# Learning from Substitutions: An Antibody Fv against an Ltp Family Lipoprotein

## The two partners

The target is an Ltp family lipoprotein from the Terrabacteria group; the sequence may be a single domain of it. The binder is an antibody Fv, a heavy-chain and a light-chain variable domain. Residues are numbered sequentially along each chain shown, not by an antibody scheme.

Target sequence: MANLPTEYKSALNKAYAYSEKMAMSKMGLYNQLTSEYGEKFSPEAAQYAIDNVKADWNSNTLIKARKYQDSMSMSPEAIRDQLTSEYGEKFTQEEADYAIQNLN

Starting binder: VH: EVQLVESGGGLVKPGGSLKLSCAASGFTFRSAYMSWVRQSPEKRLEWVAEVKGGLGRTYYPDTLTGRFTISRDNAKNTLYLEMTSLRSEDTAMYYCASEKAGVTYWGQGTLVTVSA VL: DIVMTQSPSSLAVSVGEKVTMSCRSSQSLLDEYGGADLLAWFQQKPGQSPKMLIYWGDERKSGVPDRFTGSGSGTDFTLTISSVQAEDLAVYYCKQDLSGPTFGGGTKLEIK

Predicted starting complex, target first:
């Protein structure tokens, strides 16, 4: 095991927490880890964390899509917009396509 | 630095109206869920309105029956609460709060006193 | 509405002592779409607004001292302060965020 700085290990631990508990996108997670609002990790620690977290981004996208559908009664196209928006969830277009295709 | 600064509180008679404002800075306002929470003189905390980030849907507790209206101006990074038909039990410190991914920040509050 | 019950309503301890306080909800706070219990703890010092300590039941907010620990799941949650400091004088509130947020009545911590 490499001799990682403590900050990198902490950032990775938080990445797992956010990914697993909030079904976050990769870029949403990066933003949460680095921002003053969130965790305030260095860009380097946050980049390490998102590169190493073992997350199923497609699954996270689908979980978010289902929440928007069930909790906010949003149409599939409104959900797609929210999933990919820079001010929304920040999922990739491919991830949003996956989620929309697998909605009921 | 995340900052939330409330204003617009004051003394008002029963039946009156007030509009509270909350100026936000230090974060991407448009992405955050915003809410108003009040604290009674007895220190009880009560959520009174929420507006979601992104599409901006609003939610209210059933008990407030349409007297309060939350809105946000994303261009001005400002949250509002319009209060009408005010009653003595609405006397409280009104806090602006923000939330993103579970993480919450509060302003310092603005006092509303409803008294004859 | 989900009813949040905190106990004790108040307590007094000496610096260095361990403190445990309880928050119980009338229904499970586990979010069915994720794996988190949507329970937060806030500290309100005299004359100040509330500040977040813990979210998701057990996750410490950035900058919160290690002596604050959240635990529990479902309907029963605990905030523990492992070694109380003078600056911990406050009222502590829990809040659920699963369905129309509601708060507990608070636990007032005094320092002897």
């Amino acid at each position: 095991m490499a001799n990682l700085p403590t900050e990198y290990k902490s950032a990775l631990n938080k990445a797992y927490a956010y990914s697993e508990k909030m079904a976050m996108s990769k870029m949403g997670l990066y933003n949460q880890l680095t921002s003053e609002y969130g965790e305030k990790f260095s860009p380097e620690a946050a980049q390490y964390a998102i590169d190493n977290v073992k997350a199923d981004w497609n699954s996270n996208t689908l979980i978010k899509a289902r929440k928007y559908q069930d909790s906010m009664s949003m149409s599939p196209e409104a959900i797609r917009d929210q999933l990919t928006s820079e001010y929304g969830e920040k999922f990739t277009q491919e991830e949003a396509d996956y989620a929309i295709q697998n909605l009921n | 630095e995340v900052q939330l600064v409330e204003s617009g509180g004051g003394l008002v008679k029963p039946g009156g109206s007030l509009k509270l404002s909350c100026a936000a800075s230090g974060f991407t306002f448009r992405s955050a869920y915003m809410s108003w929470v009040r604290q009674s003189p007895e220190k009880r905390l009560e959520w009174v309105a929420e507006v979601k980030g992104g599409l901006g849907r609003t939610y209210y507790p059933d008990t407030l029956t349409g007297r309060f209206t939350i809105s946000r101006d994303n261009a001005k990074n400002t949250l509002y609460l319009e209060m009408t038909s005010l009653r003595s039990e609405d006397t409280a410190m009104y806090y602006c709060a923000s939330e993103k991914a579970g993480v919450t920040y509060w302003g310092q509050g603005t006092l509303v006193t409803v008294s004859a | 509405d989900i009813v949040m019950t905190q106990s004790p309503s108040s307590l007094a301890v000496s610096v260095g002592e361990k403190v445990t306080m309880s928050c119980r909800s009338s229904q499970s706070l586990l979010d069915e779409y994720g794996g988190a219990d949507l329970l937060a703890w806030f500290q309100q010092k005299p004359g100040q607004s509330p500040k977040m300590l813990i979210y998701w039941g057990d996750e410490r907010k950035s900058g919160v001292p290690d002596r604050f620990t959240g635990s529990g799941s479902g309907t029963d949650f605990t905030l523990t302060i492992s070694s109380v400091q003078a600056e911990d004088l406050a009222v502590y509130y829990c809040k659920q965020d699963l369905s129309g947020p509601t708060f507990g009545g608070g636990t007032k911590l005094e320092i002897k």

## The site

The heavy chain covers target Y37 and Y87. Its CDR-H3 forms backbone hydrogen bonds to Y37 through S98, E99, K100 and V103, while A101 sits among target Y18, M24 and Q32. CDR-H1 reaches Y87, and CDR-H2 lies near target M72 and Q82.

The light chain covers a helical surface rich in lysine. Its W56 packs against target A17, Y18, K21 and M22, and its acidic residues D31, D58 and E59 form salt bridges with target K67, K21 and K14.

Both the structures and the effects on binding are computed estimates, and none has been tested at the bench. Each trial modifies the current lead, which changes only when a trial improves on it. Try to predict each result from the contacts before reading on.

## Trial 1: heavy-chain R30N

R30 lies in CDR-H1 and packs on target Y87. The substitution puts a shorter, uncharged side chain there.

Heavy-chain R30N, applied to this binder, is predicted to yield a much looser binder of the target. The starting design remains the current lead. The model gives no reliable placement for N30, so its new contacts cannot be read. A likely reason is that asparagine is too short to cover Y87 as arginine does.

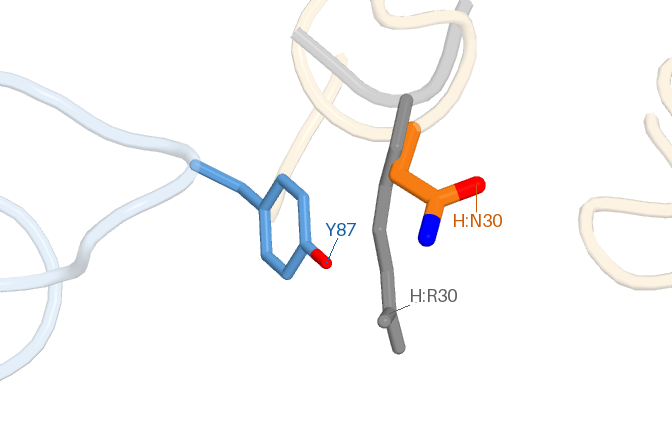
Heavy-chain R30N laid onto the earlier design's pose near target Y87, with the old side chain gray, the new one orange and the target residue blue. Throughout, dashed lines are the polar contacts of just the one model drawn; only those that persist from model to model count as bonds in the text.

## Trial 2: light-chain G34T

G34 lies in CDR-L1 and makes only marginal contact with target K21. Threonine adds a small side chain with a hydroxyl group.

Light-chain G34T: a better binder, by prediction. It becomes the current lead, so T34 is carried forward. The T34 side chain now hydrogen-bonds to the backbone of K21 and packs against that residue. Glycine has no side chain to offer either contact, which probably accounts for the gain.

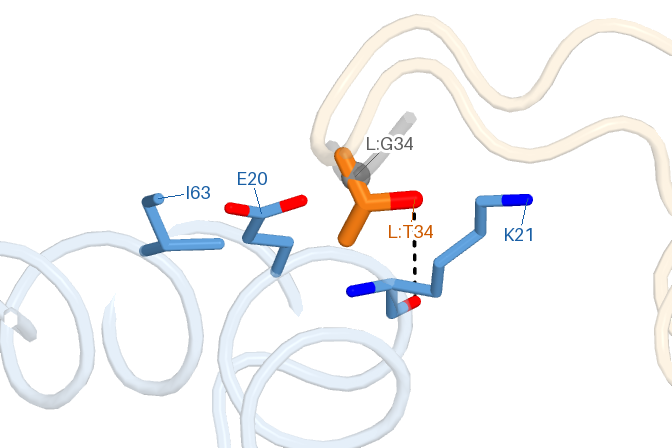
Light-chain G34T with target residues E20, K21 and I63.

## Trial 3: heavy-chain E99Q, heavy-chain Y105K and light-chain R60Q

In CDR-H3, E99 makes a backbone hydrogen bond to target Y37, while Y105 packs on Y37 and hydrogen-bonds to the backbone of E36 and Y37. In CDR-L2, R60 makes a backbone hydrogen bond to target K14.

It is this trio that is being evaluated, and the resulting binder is predicted to be looser than the current lead, which stays in place. K105 still packs on Y37 but loses the hydrogen bonds, and Q99 and Q60 keep only slight contact with their partners. The lost polar contacts plausibly contribute, though the trial cannot divide the blame among three substitutions.

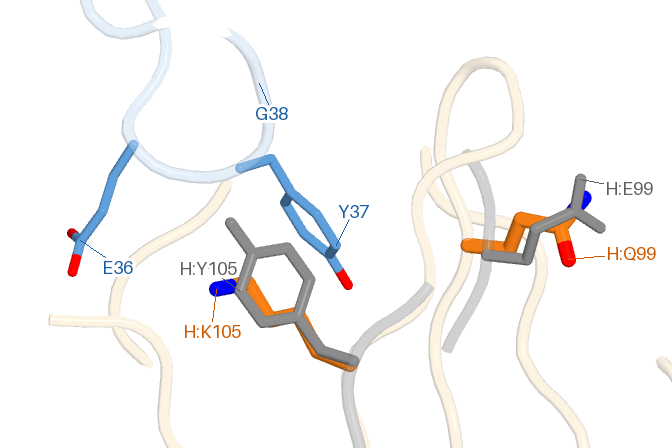
Heavy-chain Y105K and E99Q with target residues E36, Y37 and G38.

## Trial 4: light-chain A36M

A36 is a small CDR-L1 residue packed on target K21. Methionine is also nonpolar, but much longer.

The entry for light-chain A36M lists its predicted effect on binding as strongly unfavorable. The current lead stands. No dependable pose emerges for M36. The extra bulk may simply not fit where alanine does.

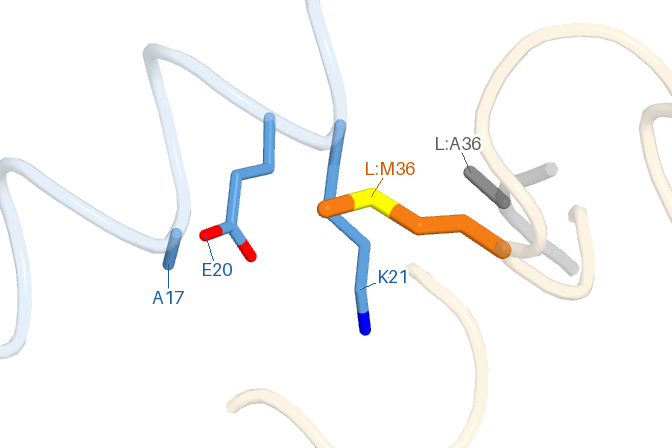
Light-chain A36M laid onto the earlier design's pose, with target residues A17, E20 and K21.

## Trial 5: heavy-chain G54L, heavy-chain A101M and light-chain A36W

G54, in CDR-H2, has marginal contact with target Q82. A101, in CDR-H3, packs on target Y18, M24 and Q32. Light-chain A36 packs on K21. All three positions receive larger hydrophobic side chains.

Heavy-chain G54L and A101M with light-chain A36W, applied to this binder, are predicted to yield a much looser binder of the target. The lead is unchanged. The modeled placement is too uncertain to read contacts from. Crowding is a reasonable suspicion, but the trial does not show which residue causes it.

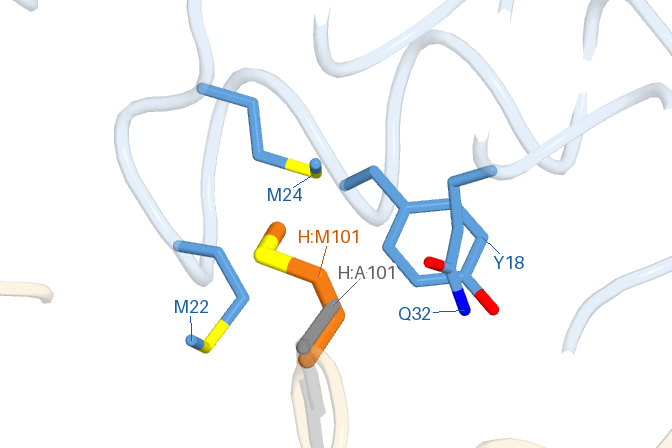
Heavy-chain A101M laid onto the earlier design's pose, with target residues Y18, M22, M24 and Q32.

## Trial 6: light-chain E59Y

E59, in CDR-L2, packs on target K14 and forms a salt bridge with it. Tyrosine brings an aromatic ring but no negative charge.

Light-chain E59Y: a much worse binder, by prediction. The current lead keeps E59. The model is not confident about where Y59 sits. Loss of the charge pairing with K14 is the likeliest explanation.

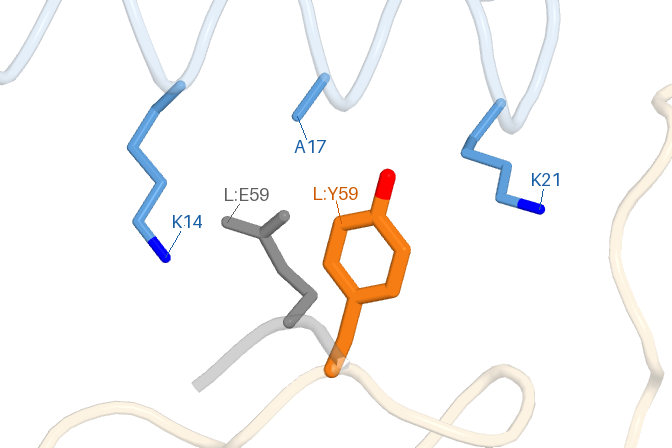
Light-chain E59Y with target residues K14, A17 and K21.

## Trial 7: heavy-chain Y105E

Y105 returns, this time alone. In the lead it packs on target Y37 and its side chain hydrogen-bonds to the backbone of E36 and Y37.

It is heavy-chain Y105E that is being evaluated, and the resulting binder is predicted to be looser than the current lead, which is retained. E105 still packs on Y37 without the hydrogen bonds, and the backbone hydrogen bonds from S98 and E99 to Y37 also disappear. Losing the aromatic ring and its polar contacts probably weakens this region.

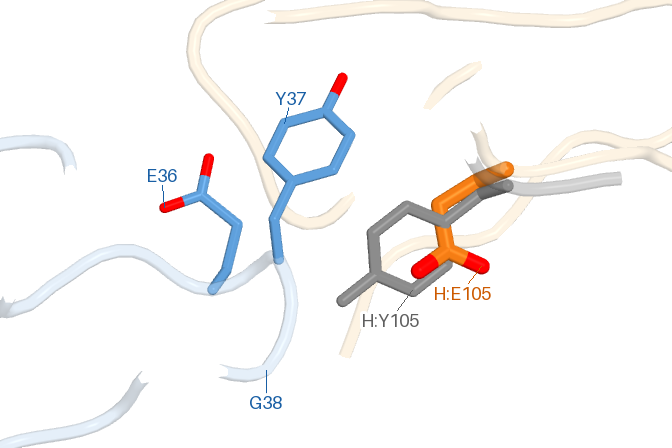
Heavy-chain Y105E with target residues E36, Y37 and G38.

## Trial 8: heavy-chain G54H

G54 in CDR-H2 has little contact with target Q82. Histidine adds a ring that is both aromatic and polar.

The entry for heavy-chain G54H lists its predicted effect on binding as favorable. The new current lead carries light-chain T34 and heavy-chain H54. H54 hydrogen-bonds to Q82 and packs on Y87, two contacts glycine's missing side chain could not supply. They are a sensible reason for the improvement.

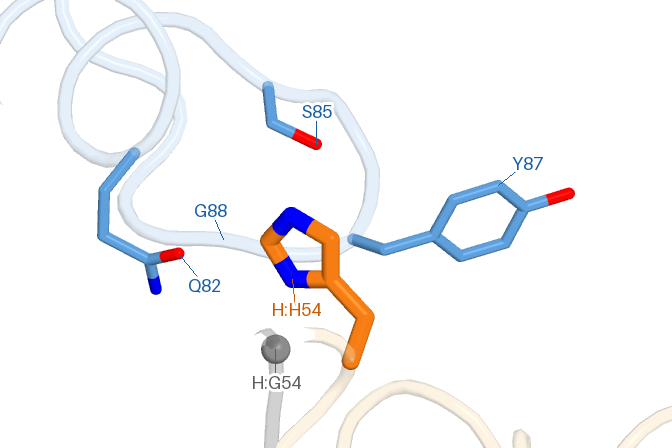
Heavy-chain G54H with target residues Q82, S85, Y87 and G88.

## Trial 9: heavy-chain A32H, G102S and V103I

A32, in CDR-H1, has no steady contact with the target. In CDR-H3, G102 makes slight contact with target M22, and V103 packs on Y37 while making a backbone hydrogen bond to it.

The three heavy-chain substitutions, applied to this binder, are predicted to yield a binder equivalent to the current lead, so none is carried forward. H32 gains packing on Y37, S102 changes little, and I103 keeps both contacts of V103. Elsewhere, S31 loses its hydrogen bond to the Y87 backbone and K100 loses its backbone bond to Y37. These losses may offset the gain.

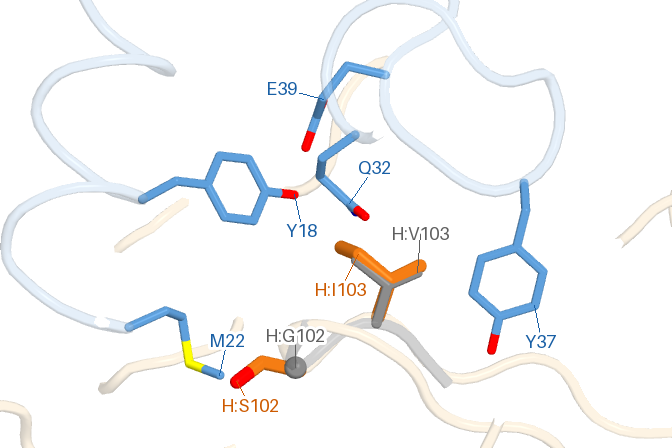
Heavy-chain V103I and G102S with target residues Y18, M22, Q32, Y37 and E39.

## Trial 10: heavy-chain Y33K, heavy-chain Y59F and light-chain W56N

Heavy-chain Y33 and Y59 each have marginal contact with target M72. Light-chain W56 is far more engaged, packing on A17, Y18, K21 and M22.

Heavy-chain Y33K and Y59F with light-chain W56N: a much worse binder, by prediction. The lead does not change. No trustworthy pose is available for the new residues. Replacing a broad aromatic surface with small, polar asparagine could well be costly, but the other two substitutions remain possible contributors.

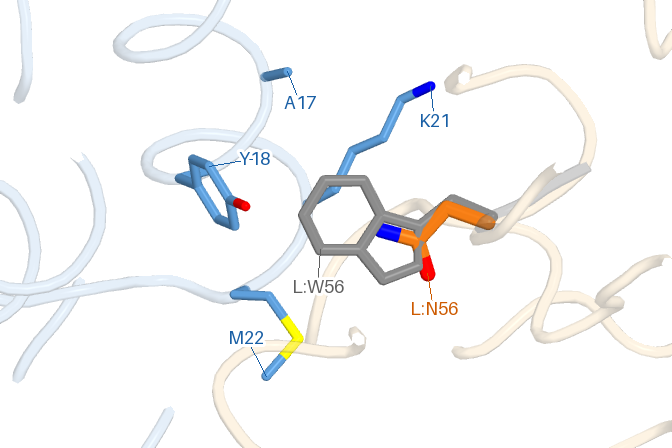
Light-chain W56N laid onto the earlier design's pose, with target residues A17, Y18, K21 and M22.

## Trial 11: heavy-chain V103I

This trial isolates V103, which packs on target Y37 and makes a backbone hydrogen bond to it.

It is heavy-chain V103I that is being evaluated, and the resulting binder is predicted to be as tight as the current lead, which keeps V103. I103 preserves both contacts and also packs on G38. Valine and isoleucine are similar in shape and polarity, which fits the small effect.

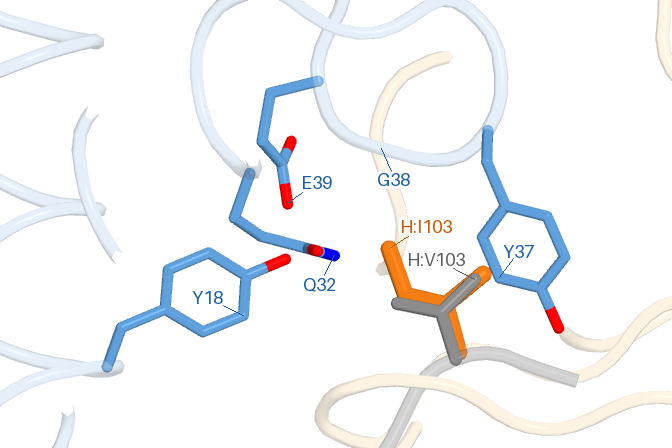
Heavy-chain V103I with target residues Y18, Q32, Y37, G38 and E39.

## Trial 12: heavy-chain R30M, heavy-chain E99F and light-chain W56L

R30 packs on target Y87, E99 makes a backbone hydrogen bond to Y37, and light-chain W56 packs on A17, Y18, K21 and M22.

The entry for this trio lists its predicted effect on binding as unfavorable. The lead holds. M30 still packs on Y87, but F99 has no steady target contact and L56 reaches only K21 and M22. S98 also loses its hydrogen bonds to Y37. The reduced contact is consistent with the result, without identifying a single culprit.

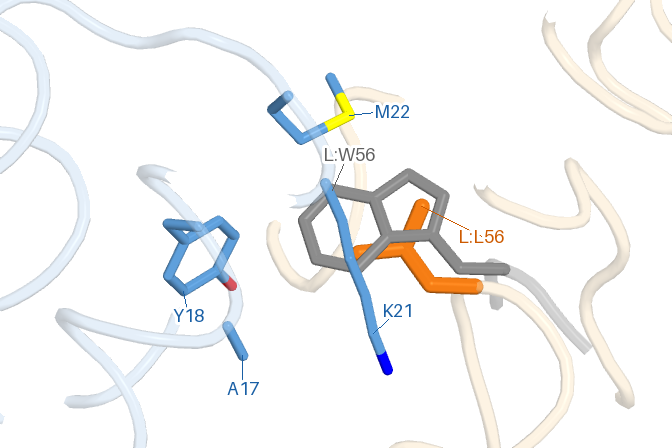
Light-chain W56L with target residues A17, Y18, K21 and M22.

## Trial 13: light-chain E59Y

This substitution reappears now that the lead contains heavy-chain H54. E59 still packs on target K14 and forms its salt bridge.

Light-chain E59Y, applied to this binder, is predicted to yield a looser binder of the target. The lead retains E59. Y59 packs on A17 instead of K14, and the neighboring D58 loses its salt bridge with K21. Weaker charge pairing with the lysines is again the plausible reason.

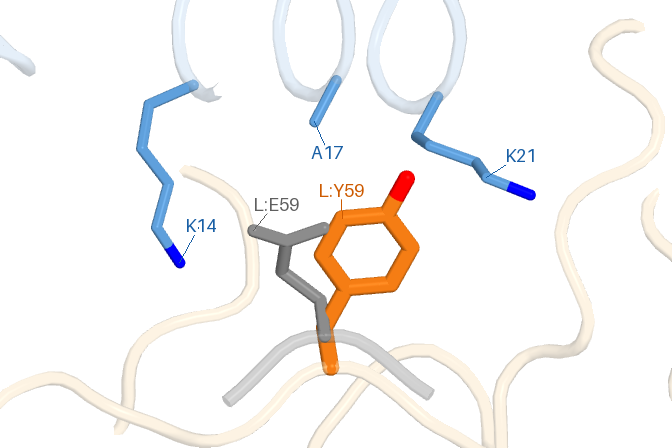
Light-chain E59Y with target residues K14, A17 and K21.

## Trial 14: heavy-chain Y33V, light-chain Y33W and light-chain T34L

Heavy-chain Y33 has slight contact with target M72. Light-chain Y33 packs on R66, K67 and D70 and hydrogen-bonds to D70. Light-chain T34 packs on K21.

Heavy-chain Y33V with light-chain Y33W and T34L: a much worse binder, by prediction. The lead survives intact. The variant's pose is too uncertain to interpret. Leucine cannot replace threonine's hydroxyl, one possible cost among three changes.

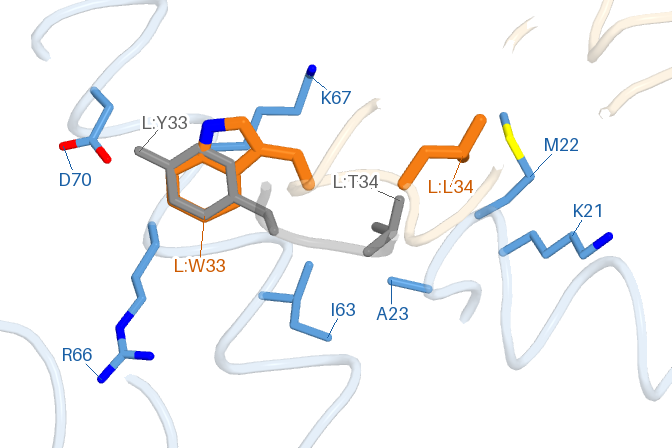
Light-chain Y33W and T34L with target residues K21, M22, A23, I63, R66, K67 and D70.

## Trial 15: light-chain G35S

G35 lies in CDR-L1, between two contacting positions, but has no steady target contact itself.

It is light-chain G35S that is being evaluated, and the resulting binder is predicted to be as tight as the current lead, which keeps G35. S35 also lacks steady contact with the target, in line with the absence of an effect.

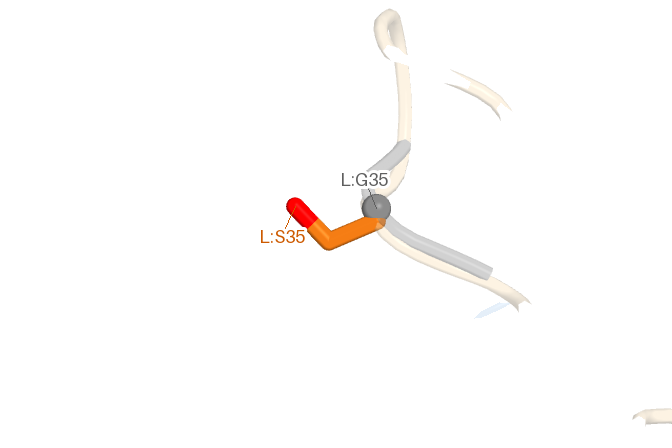
Light-chain G35S, with no target residue close enough to be drawn.

## Trial 16: heavy-chain A32H, heavy-chain G102S and light-chain G35S

A32 and G35 have no steady target contact, and G102 makes slight contact with target M22.

The entry for this trio lists its predicted effect on binding as favorable. All three substitutions join T34 and H54 in the new current lead. H32 packs on Y37, while S102 and S35 gain no clear contact. H54 now packs on Q82, and K100 loses its backbone hydrogen bond to Y37. The added aromatic contact may help, but H32 makes it in Trial 9 too, without a gain. The contacts therefore do not fully explain this result.

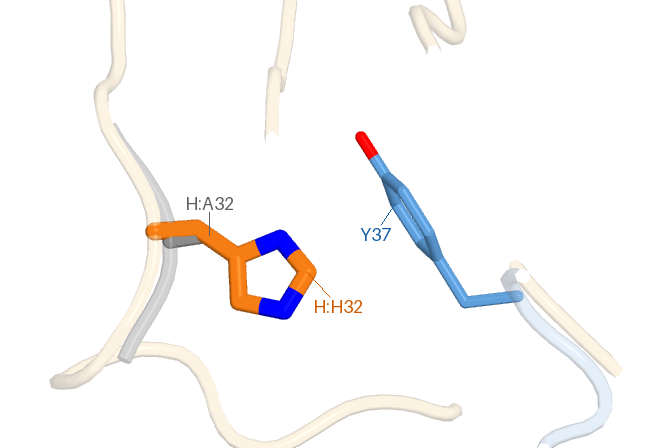
Heavy-chain A32H with target residue Y37.

## Trial 17: heavy-chain V103I, light-chain E59Y and light-chain S99K

V103 packs on target Y37 and makes a backbone hydrogen bond to it. E59 packs on K14 and forms a salt bridge with it. S99, in CDR-L3, has no steady target contact.

Heavy-chain V103I with light-chain E59Y and S99K, applied to this binder, is predicted to yield a binder equivalent to the current lead, which is kept. I103 preserves the V103 contacts, Y59 packs on A17 and K21, and K99 remains without steady contact. Light-chain Y55 exchanges a hydrogen bond with Y18 for one with K14. That new bond may partly compensate for the lost salt bridge.

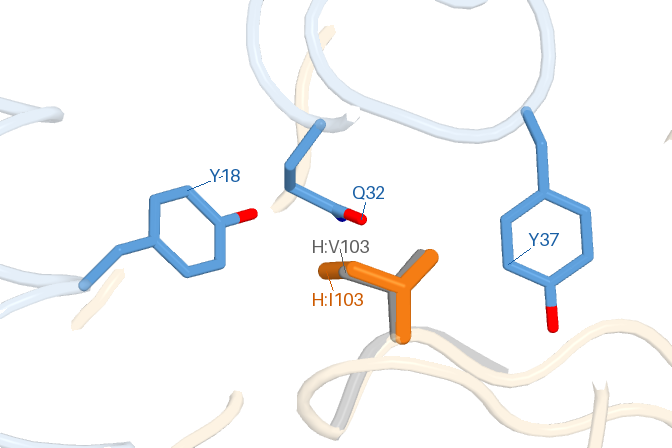
Heavy-chain V103I with target residues Y18, Q32 and Y37.

## The final design

The last lead, from Trial 16, is the overall best by prediction and is expected to bind far better than the start. It carries heavy-chain A32H, G54H and G102S, and light-chain G34T and G35S.

Final binder: VH: EVQLVESGGGLVKPGGSLKLSCAASGFTFRSHYMSWVRQSPEKRLEWVAEVKGHLGRTYYPDTLTGRFTISRDNAKNTLYLEMTSLRSEDTAMYYCASEKASVTYWGQGTLVTVSA VL: DIVMTQSPSSLAVSVGEKVTMSCRSSQSLLDEYTSADLLAWFQQKPGQSPKMLIYWGDERKSGVPDRFTGSGSGTDFTLTISSVQAEDLAVYYCKQDLSGPTFGGGTKLEIK

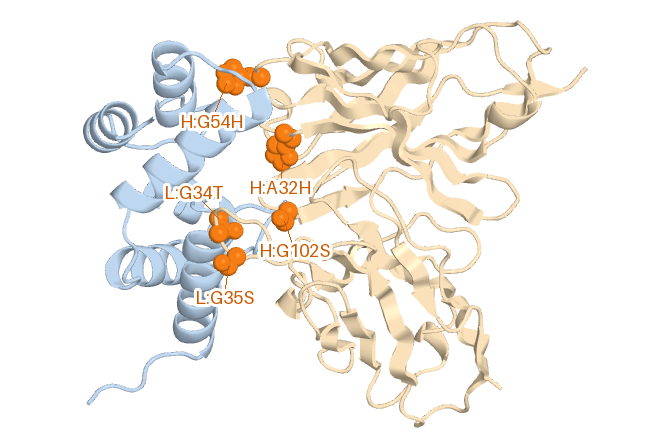
The whole final complex, with the target pale blue, the binder pale orange and the side chains that differ from the start shown as orange spheres.

## What this target wants from a binder

The predictions favor a heavy chain built around target Y37. CDR-H3 supplies backbone hydrogen bonds, and Y105 adds an aromatic ring with polar reach. Glutamate at 105 loses on its own, and lysine loses within a trio. Position 103 accepts valine or isoleucine.

Near Y87 and Q82, R30 and H54 are the favored pair. Asparagine at 30 is costly alone; methionine keeps the Y87 contact, but appears only in a losing group. Histidine at 54 helps by itself, whereas leucine there is tested only alongside other changes.

On the light chain, the lysine-rich surface suits acidic residues. E59 pairs with K14, and tyrosine loses in both solo trials, although it is tolerated beside V103I and S99K. Threonine at 34 suits K21, and position 36 should stay small: methionine alone is strongly unfavorable. W56 offers a broad aromatic surface; its replacements by asparagine and leucine both occur in losing groups, so its individual value is likely but not isolated.

The predictions therefore advise against adding bulk at light-chain 36, shortening R30 or giving up Y105's ring. The separate contributions of H32, S102 and S35 remain unresolved.